# A nanobody against a bacterial thioesterase domain

## The starting design

The starting design is a nanobody (VHH) of 117 residues that sits mainly against the C-terminal stretch of its target, a bacterial thioesterase domain-containing protein. Structures and outcomes alike are computed, not measured, with each effect judged by comparing predicted interfaces.

Target: MRKFELKRSDFSYSYKVATRWKDMDSYGHVNNATYLTYFEDARITMIKKWKLKEKSLIVASIKVDYLAQIKHPSSLEVCAKVSRVGGSSFDVLSYIFEEGGDKPVAVSTIVVVCFDYERQRPVRVFPQILEEVKE

Starting design: DVQLVESGGGVVQPGGSLRLSCVASGYSIEDFRLGWYRQAPGKEREKVAHILTSGRTNYADSAKGRFTISRDESKNTVYLQMNSLRPEDTAAYYCRAYDLYTKPVYWGQGTLVTVSS

Predicted structure:
């Protein structure tokens, strides 16, 4: 059964990244931990457009499905969107595509919490995030 | 209660400019998706422009390049700057606010714009 059927056009944001020599592990492929940095860069680029106050978000969990190995050099496109909104949290769904490929090489769901850093407590999800999934 | 009051409508010649204002009361506009709609006689109300809580804007094709939506949170006001006006822009213009948390839509009573020679 096919999973992960979304196309680039199903995402609101994309971020291009070129792999680096240091991204490789001893097996000659991008280290699994390094994928998290690709996802983070895309997520930060998306979040910057919301113009939130500084230190207002905290990552609660990350799930990554690794679908294909990546070798350096490679040009990647990391696509991202808000896929779920809860009371104080939201999910960011991201696909990584290789240049010229139409299937993702990795998929991530990241749970992010709207957070009051001063009080160390979750807060109601910000309206900018509600607006990402509503009309 | 949220109330929206539009102003700035009037009669203007083709090629002229008008600035519409919509003052909100009852709530801060920062939690709303805000927009301008218009309705010409005998036609359905149509979107002209939206401004999102992030500040991103969206325009109908008929408005792109000529109209600019903006907001001033300190005055609780949303604006529509209309330039290069054409006779087909003649309509009642309505301010719309969508409460992103509770989902009601609020409308103003409208302001009339007439573009004629």
């Amino acid at each position: 059964m096919r999973k992960f059927e979304l196309k680039r056009s199903d995402f609101s944001y994309s971020y291009k990244v070129a792999t680096r020599w240091k991204d490789m592990d001893s097996y000659g492929h991008v280290n699994n931990a390094t994928y998290l940095t690709y996802f983070e860069d895309a997520r930060i680029t998306m979040i910057k457009k919301w113009k939130l106050k500084e230190k207002s978000l905290i990552v609660a969990s990350i799930k990554v499905d690794y679908l294909a190995q990546i070798k350096h050099p490679s040009s990647l496109e990391v696509c991202a969107k808000v896929s779920r909104v809860g009371g104080s949290s939201f999910d960011v769904l991201s696909y990584i595509f290789e240049e010229g490929g139409d299937k993702p090489v990795a998929v991530s769901t990241i749970v992010v919490v709207c957070f009051d850093y001063e009080r160390q407590r979750p807060v109601r999800v910000f309206p900018q995030i509600l607006e990402e999934v509503k009309e | 209660d949220v109330q929206l009051v539009e102003s700035g409508g009037g009669v203007v010649q083709p090629g002229g400019s008008l600035r519409l204002s919509c003052v909100a009361s009852g709530y801060s506009i920062e939690d709303f998706r805000l927009g301008w709609y218009r309705q010409a006689p005998g036609k359905e109300r149509e979107k002209v422009a939206h401004i999102l809580t992030s500040g991103r804007t969206n325009y109908a094709d008929s408005a792109k390049g000529r109209f600019t939506i903006s907001r001033d949170e300190s005055k609780n006001t949303v604006y529509l700057q209309m330039n290069s006006l054409r006779p087909e822009d003649t309509a009642a213009y309505y301010c719309r606010a969508y409460d992103l948390y509770t989902k009601p839509v609020y409308w103003g009573q409208g302001t009339l714009v007439t573009v004629s020679s």

Numbering runs sequentially along each chain and follows no antibody scheme. The target's Glu131, on a short helix, meets all three binder loops: Arg33 of CDR1 forms a salt bridge with it, Leu52 of CDR2 and Leu100 of CDR3 rest against it, and Thr53 of CDR2 hydrogen-bonds to it. The binder's Tyr101 lies across target Arg124, Pro127 and Leu130, and its Lys103 is near target Lys134. On the CDR2 side, binder Ser54 touches target Trp50, while binder Arg56 reaches target Tyr13 and Glu132.

All edits are in the binder. Each variant is made from, and compared with, the reference, meaning the best design so far.

## CDR2 and the neighbouring loops

Variant 1 is p.Asp31Trp + p.Leu52Ala + p.Thr53Ser. In the reference, Asp31 of CDR1 grazes target Pro127, Leu52 leans on target Glu131, and Thr53 contacts target Pro127, Gln128 and Glu131, with hydrogen bonds to the last two. The variant ranks lower. Its placement on the target is uncertain, so new contacts cannot be read. Trimming two CDR2 side chains may loosen the fit, or the tryptophan may crowd it, but the edits cannot be separated.

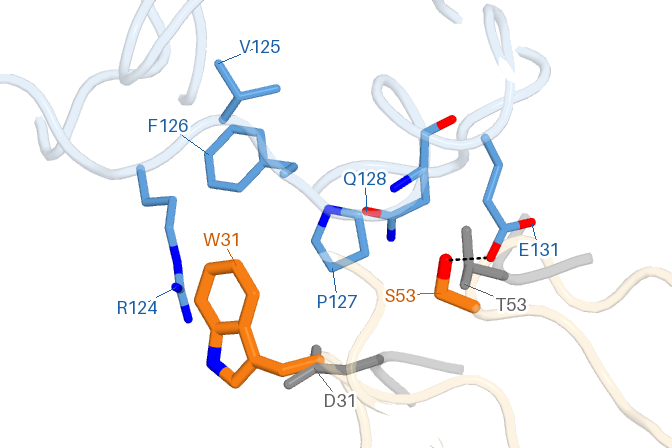
Binder edits p.Thr53Ser and p.Asp31Trp beside target Arg124, Pro127, Gln128 and Glu131, with old side chains in gray, new ones in orange and target residues in blue. Dashes in these pictures mark polar contacts in a single prediction; the description keeps to bonds found in a majority of the models.

Variant 2, p.Leu52Ser, changes only the leucine resting on target Glu131. Predicted affinity falls, and the model settles on no reliable arrangement. In this background, leucine's nonpolar bulk may steady CDR2 against the helix in a way that a small polar serine does not.

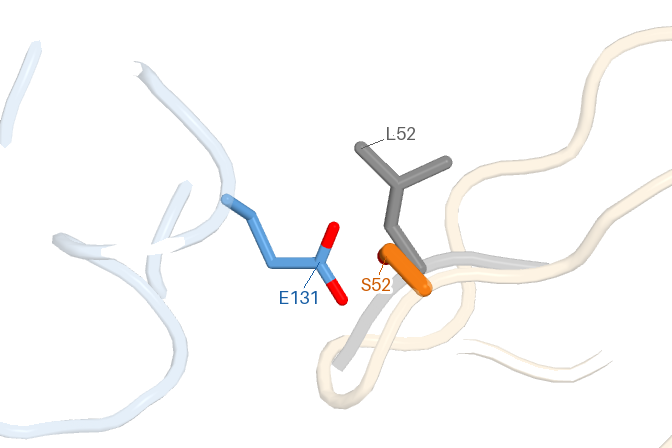
The binder's p.Leu52Ser edit next to target Glu131.

In variant 3, p.Lys103Trp replaces the CDR3 lysine whose positive charge lies close to that of target Lys134. The edit is predicted to be deleterious, and the binding geometry becomes unclear. Removing the like charge is apparently not enough, perhaps because a large aromatic ring suits this charged edge poorly.

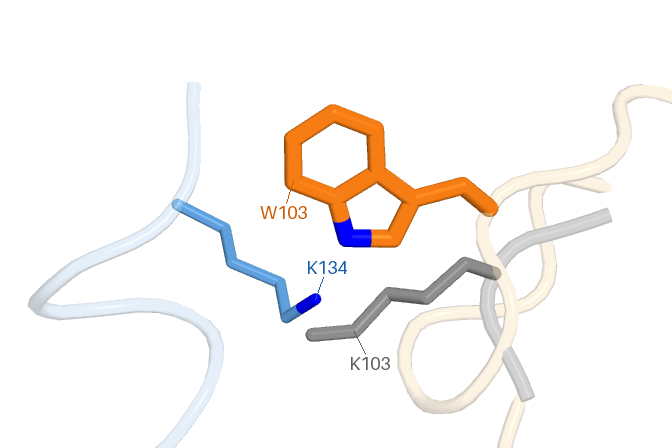
The p.Lys103Trp edit on the binder, shown with target Lys134.

Variant 4 carries p.Thr57Ala, at a CDR2 position with no lasting hold on the target. It comes out ahead in the prediction and becomes the reference. Ala57 makes no steady contact either, but binder Asp31 gains a salt bridge to target Arg124. The effect looks indirect, possibly a small shift in how the loops sit.

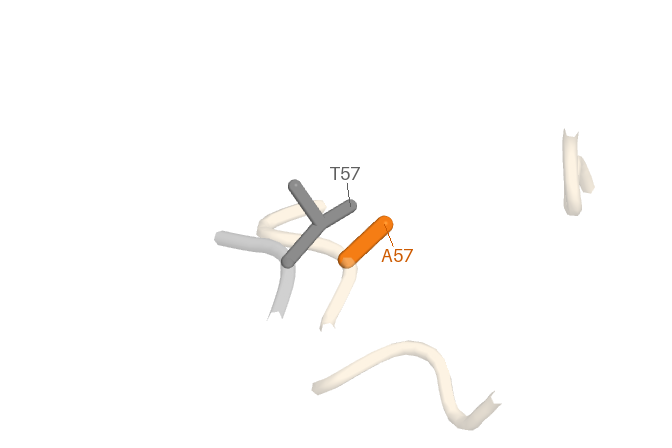
The binder's p.Thr57Ala edit, with no target residue near enough to draw.

## Around the target's Pro127

Variant 5 is p.Tyr101Trp. The CDR3 tyrosine covers target Arg124, Pro127 and Leu130 and hydrogen-bonds to the backbone of target Val125. The modelled interaction gets much weaker, with no dependable placement of the binder. Tryptophan is still aromatic, but it is wider and lacks the hydroxyl, so it probably cannot reproduce tyrosine's combination of packing and hydrogen bonding.

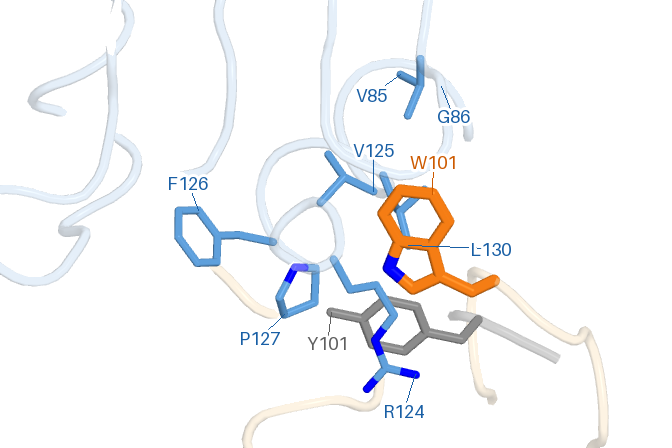
The p.Tyr101Trp variant laid onto the earlier design's pose, near target Arg124, Val125, Pro127 and Leu130.

Variant 6 combines p.Arg33Ser + p.Thr53Val + p.Tyr101Phe. In the reference, Arg33 forms salt bridges with target Glu131 and Glu135, Thr53 hydrogen-bonds to target Glu131, and Tyr101 does so to the backbone of target Val125. The variant ranks far lower, and where it would sit is unresolved. Each edit removes a charged or hydroxyl group, so lost polar contacts are a likely cause, though no single edit can be blamed.

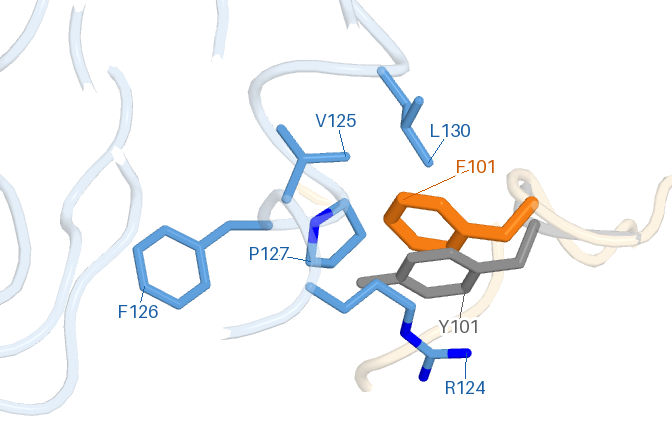
The p.Tyr101Phe edit with target Arg124, Val125, Pro127 and Leu130, the variant being overlaid on the earlier design's pose.

In variant 7, p.Glu30Leu alters a CDR1 glutamate that only brushes target Pro127. It comes out behind in the prediction. The leucine is just as marginal to the interface, and the contacts do not explain the loss.

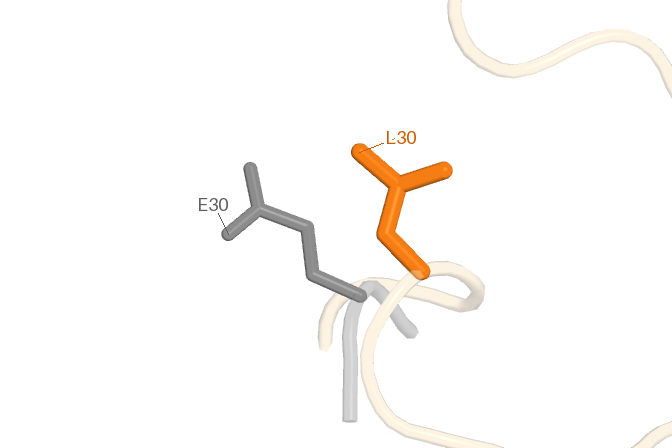
The binder's p.Glu30Leu edit, too far from the target for any of its residues to appear.

Variant 8, p.Thr53Gly, acts on the threonine that nestles against target Pro127, Gln128 and Glu131 and bonds to that glutamate through both side chain and backbone. Predicted affinity falls sharply, and the model cannot place the binder with confidence. Glycine has neither hydroxyl nor methyl and makes a loop more flexible, which plausibly undoes this close fit to the helix.

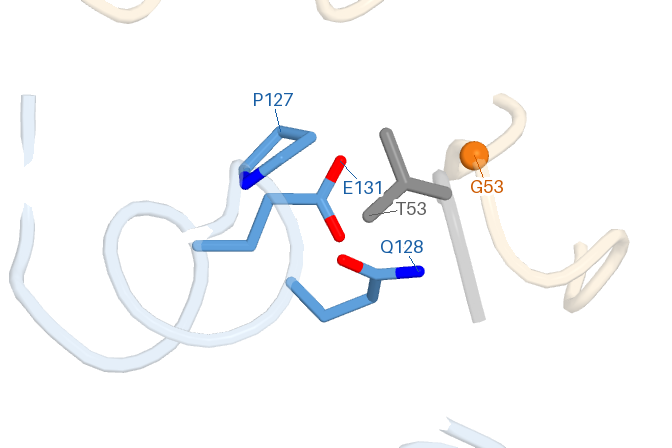
The binder's p.Thr53Gly edit facing target Pro127, Gln128 and Glu131.

Variant 9 is p.Glu30Met + p.Asp31Trp + p.Tyr101Met. Glu30 skims target Pro127, Asp31 pairs with target Arg124, and Tyr101 occupies the patch between target Arg124 and Leu130. The combination is predicted to be strongly deleterious and yields no trustworthy geometry. Losing tyrosine's ring and hydroxyl could account for this, but either CDR1 edit may contribute.

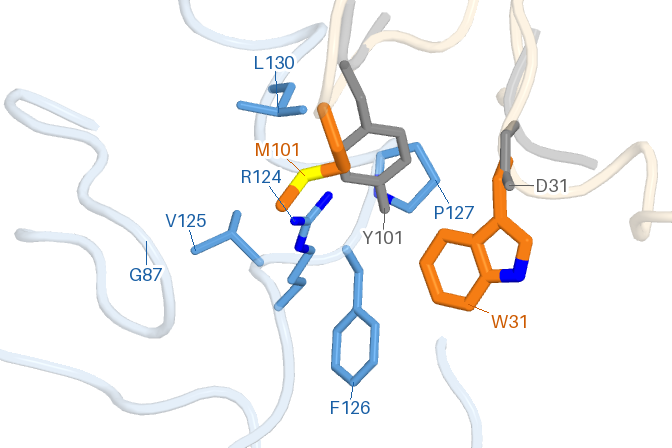
Binder edits p.Tyr101Met and p.Asp31Trp with target Arg124, Val125, Pro127 and Leu130.

## CDR3, from the target's Arg124 to Lys134

Variant 10 carries p.Lys103Asp. Lys103, near target Lys134 in the starting design, has no steady contact in the current reference. The modelled interaction gets stronger, and the edit is kept alongside p.Thr57Ala. Asp103 forms a salt bridge with target Lys134. The backbone of binder Leu100 also gains a hydrogen bond to that lysine, and binder Arg33 gains one to the backbone of target Glu135, although binder Thr53 loses its packing against target Glu131. Given the result with tryptophan, the benefit probably comes from supplying an opposite charge.

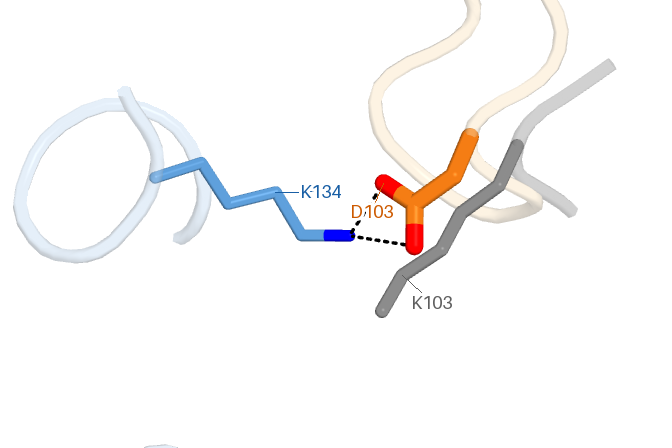
The binder's p.Lys103Asp edit beside target Lys134.

Variant 11 applies p.Tyr101Trp to this new reference, where the tyrosine still spans target Arg124, Pro127 and Leu130 and bonds to the Val125 backbone. It ranks lower. This time the contacts can be read: Trp101 touches target Arg124, Val125 and Leu130, but the hydrogen bond is gone, and both it and binder Leu100 lose contact with target Pro127. The larger ring seems to disturb its neighbour's fit as well as its own.

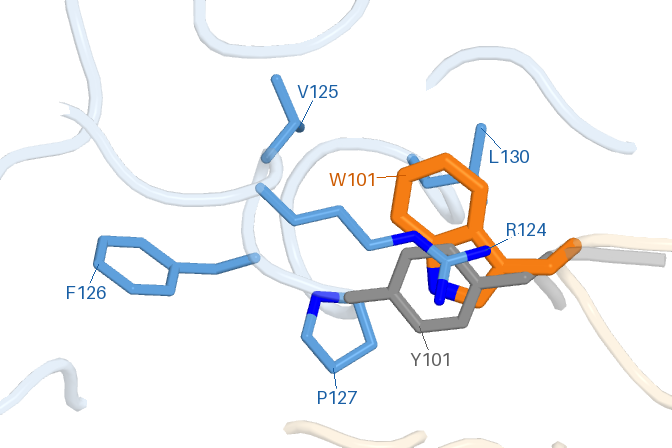
The binder's p.Tyr101Trp edit among target Arg124, Val125, Phe126, Pro127 and Leu130.

In variant 12, p.Leu100Ile swaps a leucine that lies against target Pro127, Leu130, Glu131 and Lys134. The edit is predicted to be neutral, and the reference stands. Isoleucine gives up the packing against target Lys134 but retains the rest, including the backbone hydrogen bond to that residue. An aliphatic side chain of the same size seems to serve about equally well.

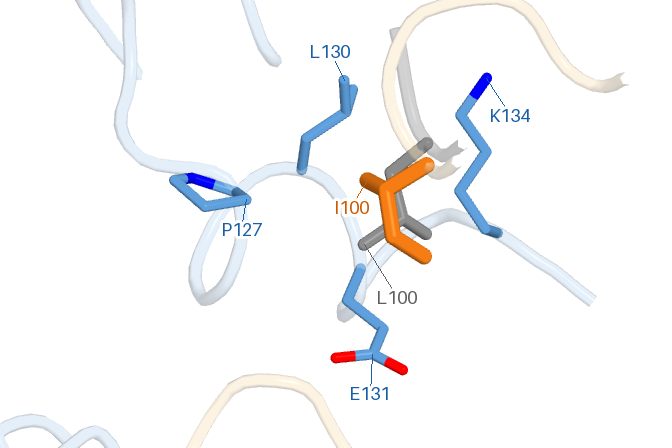
The binder's p.Leu100Ile edit against target Pro127, Leu130, Glu131 and Lys134.

Variant 13 joins p.Ser54Val + p.Tyr98Phe + p.Tyr101Trp. Ser54 of CDR2 touches target Trp50, Tyr98 of CDR3 rests on target Lys134, and Tyr101 holds its patch beside target Pro127. It comes out far behind in the prediction, with its position on the target in doubt. The tryptophan edit alone already ranks lower on this reference. The other edits may add to the cost, but neither is tested by itself.

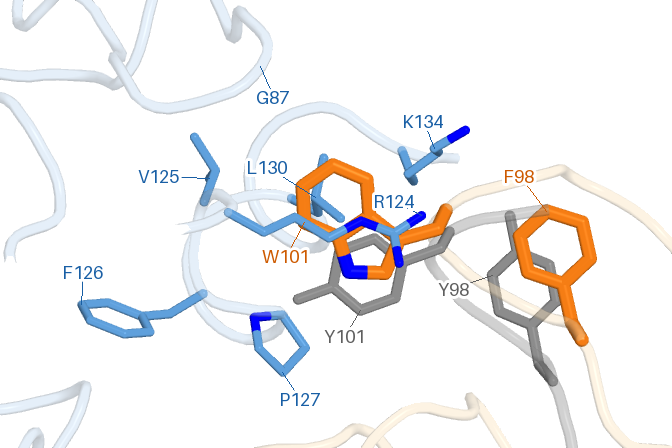
Binder edits p.Tyr101Trp and p.Tyr98Phe with target Arg124, Pro127, Leu130 and Lys134.

Variant 14, p.Tyr101Glu, puts an acid in place of the ring that contacts target Arg124, Pro127 and Leu130. Predicted affinity falls steeply, and no convincing complex emerges. Although glutamate could in principle pair with the target's arginine, it probably covers the nonpolar proline and leucine poorly, and burying a charge against them is costly.

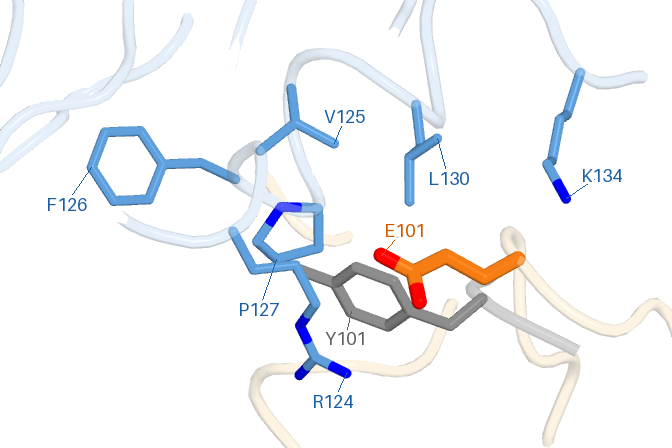
The p.Tyr101Glu variant placed on the earlier design's pose, with target Arg124, Pro127, Leu130 and Lys134.

## CDR2 and the rim of the interface

Variant 15 is p.Leu52Ile, at the leucine lying on target Glu131. The modelled interaction gets far weaker, and the binder's placement turns unreliable. Isoleucine is as hydrophobic as leucine but branches next to the backbone, so its shape may crowd this part of CDR2. The swap that is tolerated at binder position 100 does not transfer here.

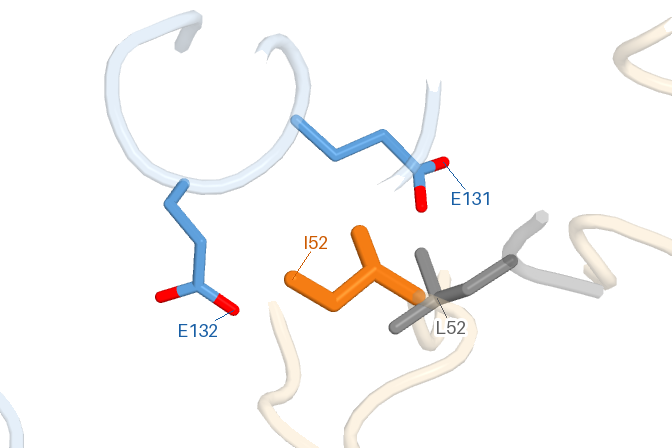
The binder's p.Leu52Ile edit near target Glu131 and Glu132.

Variant 16 brings together p.Asp31Asn + p.Arg56Ser + p.Pro104Arg. In the reference, Asp31 has its salt bridge with target Arg124, Arg56 now only grazes target Lys49, and Pro104 of CDR3 has no stable contact. Predicted affinity rises substantially, and all three edits pass into the reference. Asn31 lightly touches target Arg124 and Pro127, while Ser56 and Arg104 make no lasting contact. These contacts do not explain the gain, and no edit can be credited alone. Removing a positive charge near target Lys49 or changing the shape of CDR3 might help. The Asp31 salt bridge is evidently dispensable in this combination.

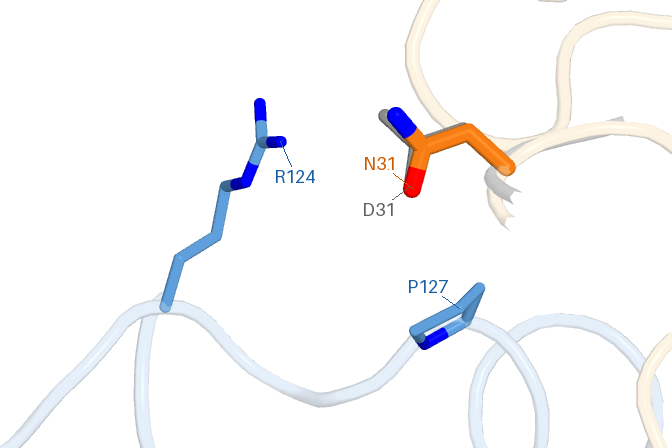
The binder's p.Asp31Asn edit with target Arg124 and Pro127.

Variant 17 tries p.Leu52Ser on this background, where the leucine still leans on target Glu131. The predicted affinity is about unchanged, and the reference keeps its leucine. Ser52 makes only glancing contact with the target's glutamate. Since the same edit ranks lower in the starting design, the rest of the interface may now hold well enough to spare this packing.

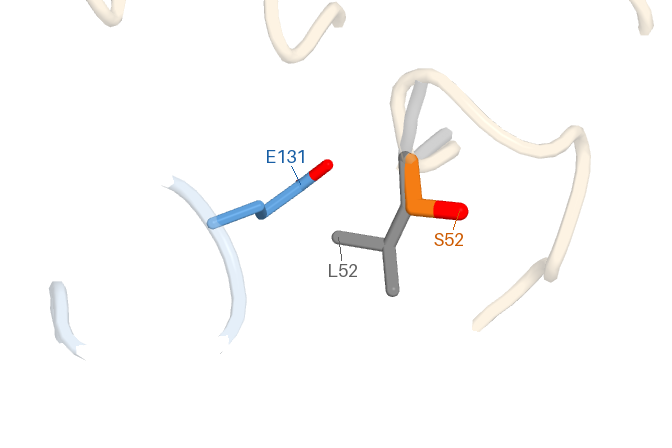
The p.Leu52Ser edit on the binder, drawn with target Glu131.

## The resulting complex

The best design overall is variant 16, which carries p.Asp31Asn + p.Arg56Ser + p.Thr57Ala + p.Lys103Asp + p.Pro104Arg. It ranks far higher than the starting design, and its interface is predicted with confidence.

Final design: DVQLVESGGGVVQPGGSLRLSCVASGYSIENFRLGWYRQAPGKEREKVAHILTSGSANYADSAKGRFTISRDESKNTVYLQMNSLRPEDTAAYYCRAYDLYTDRVYWGQGTLVTVSS

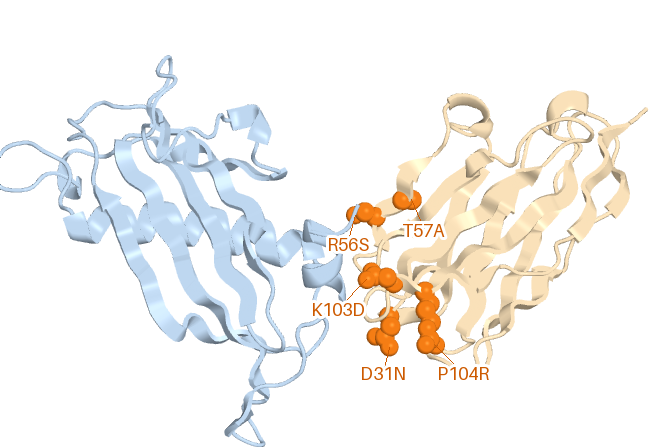
The whole final complex, with the target in pale blue, the binder in pale orange and the side chains that differ from the start as orange spheres.

## What this target wants from a binder

The predictions favor a binder that meets the target's stretch from Arg124 to Lys134 with both close packing and well-placed polar groups. Binder position 101 does best with tyrosine, which covers target Arg124, Pro127 and Leu130 and bonds to the Val125 backbone. Beside it, position 100 accepts leucine or isoleucine. Binder Thr53 supplies hydrogen bonds to target Gln128 and Glu131, and binder Arg33 offers that glutamate a positive partner, though Arg33 is never edited alone. Target Lys134 is best met by aspartate at binder position 103, with binder Tyr98 alongside.

In the binder, the predictions argue against tryptophan or glutamate at 101, glycine at 53, lysine or tryptophan at 103, leucine at 30 and isoleucine at 52. Leucine is the safest choice at 52, where serine is tolerated only in the improved background. Peripheral positions also matter: the predictions favor Ala57 and, as a set, Asn31, Ser56 and Arg104, even though these barely reach the target, if at all.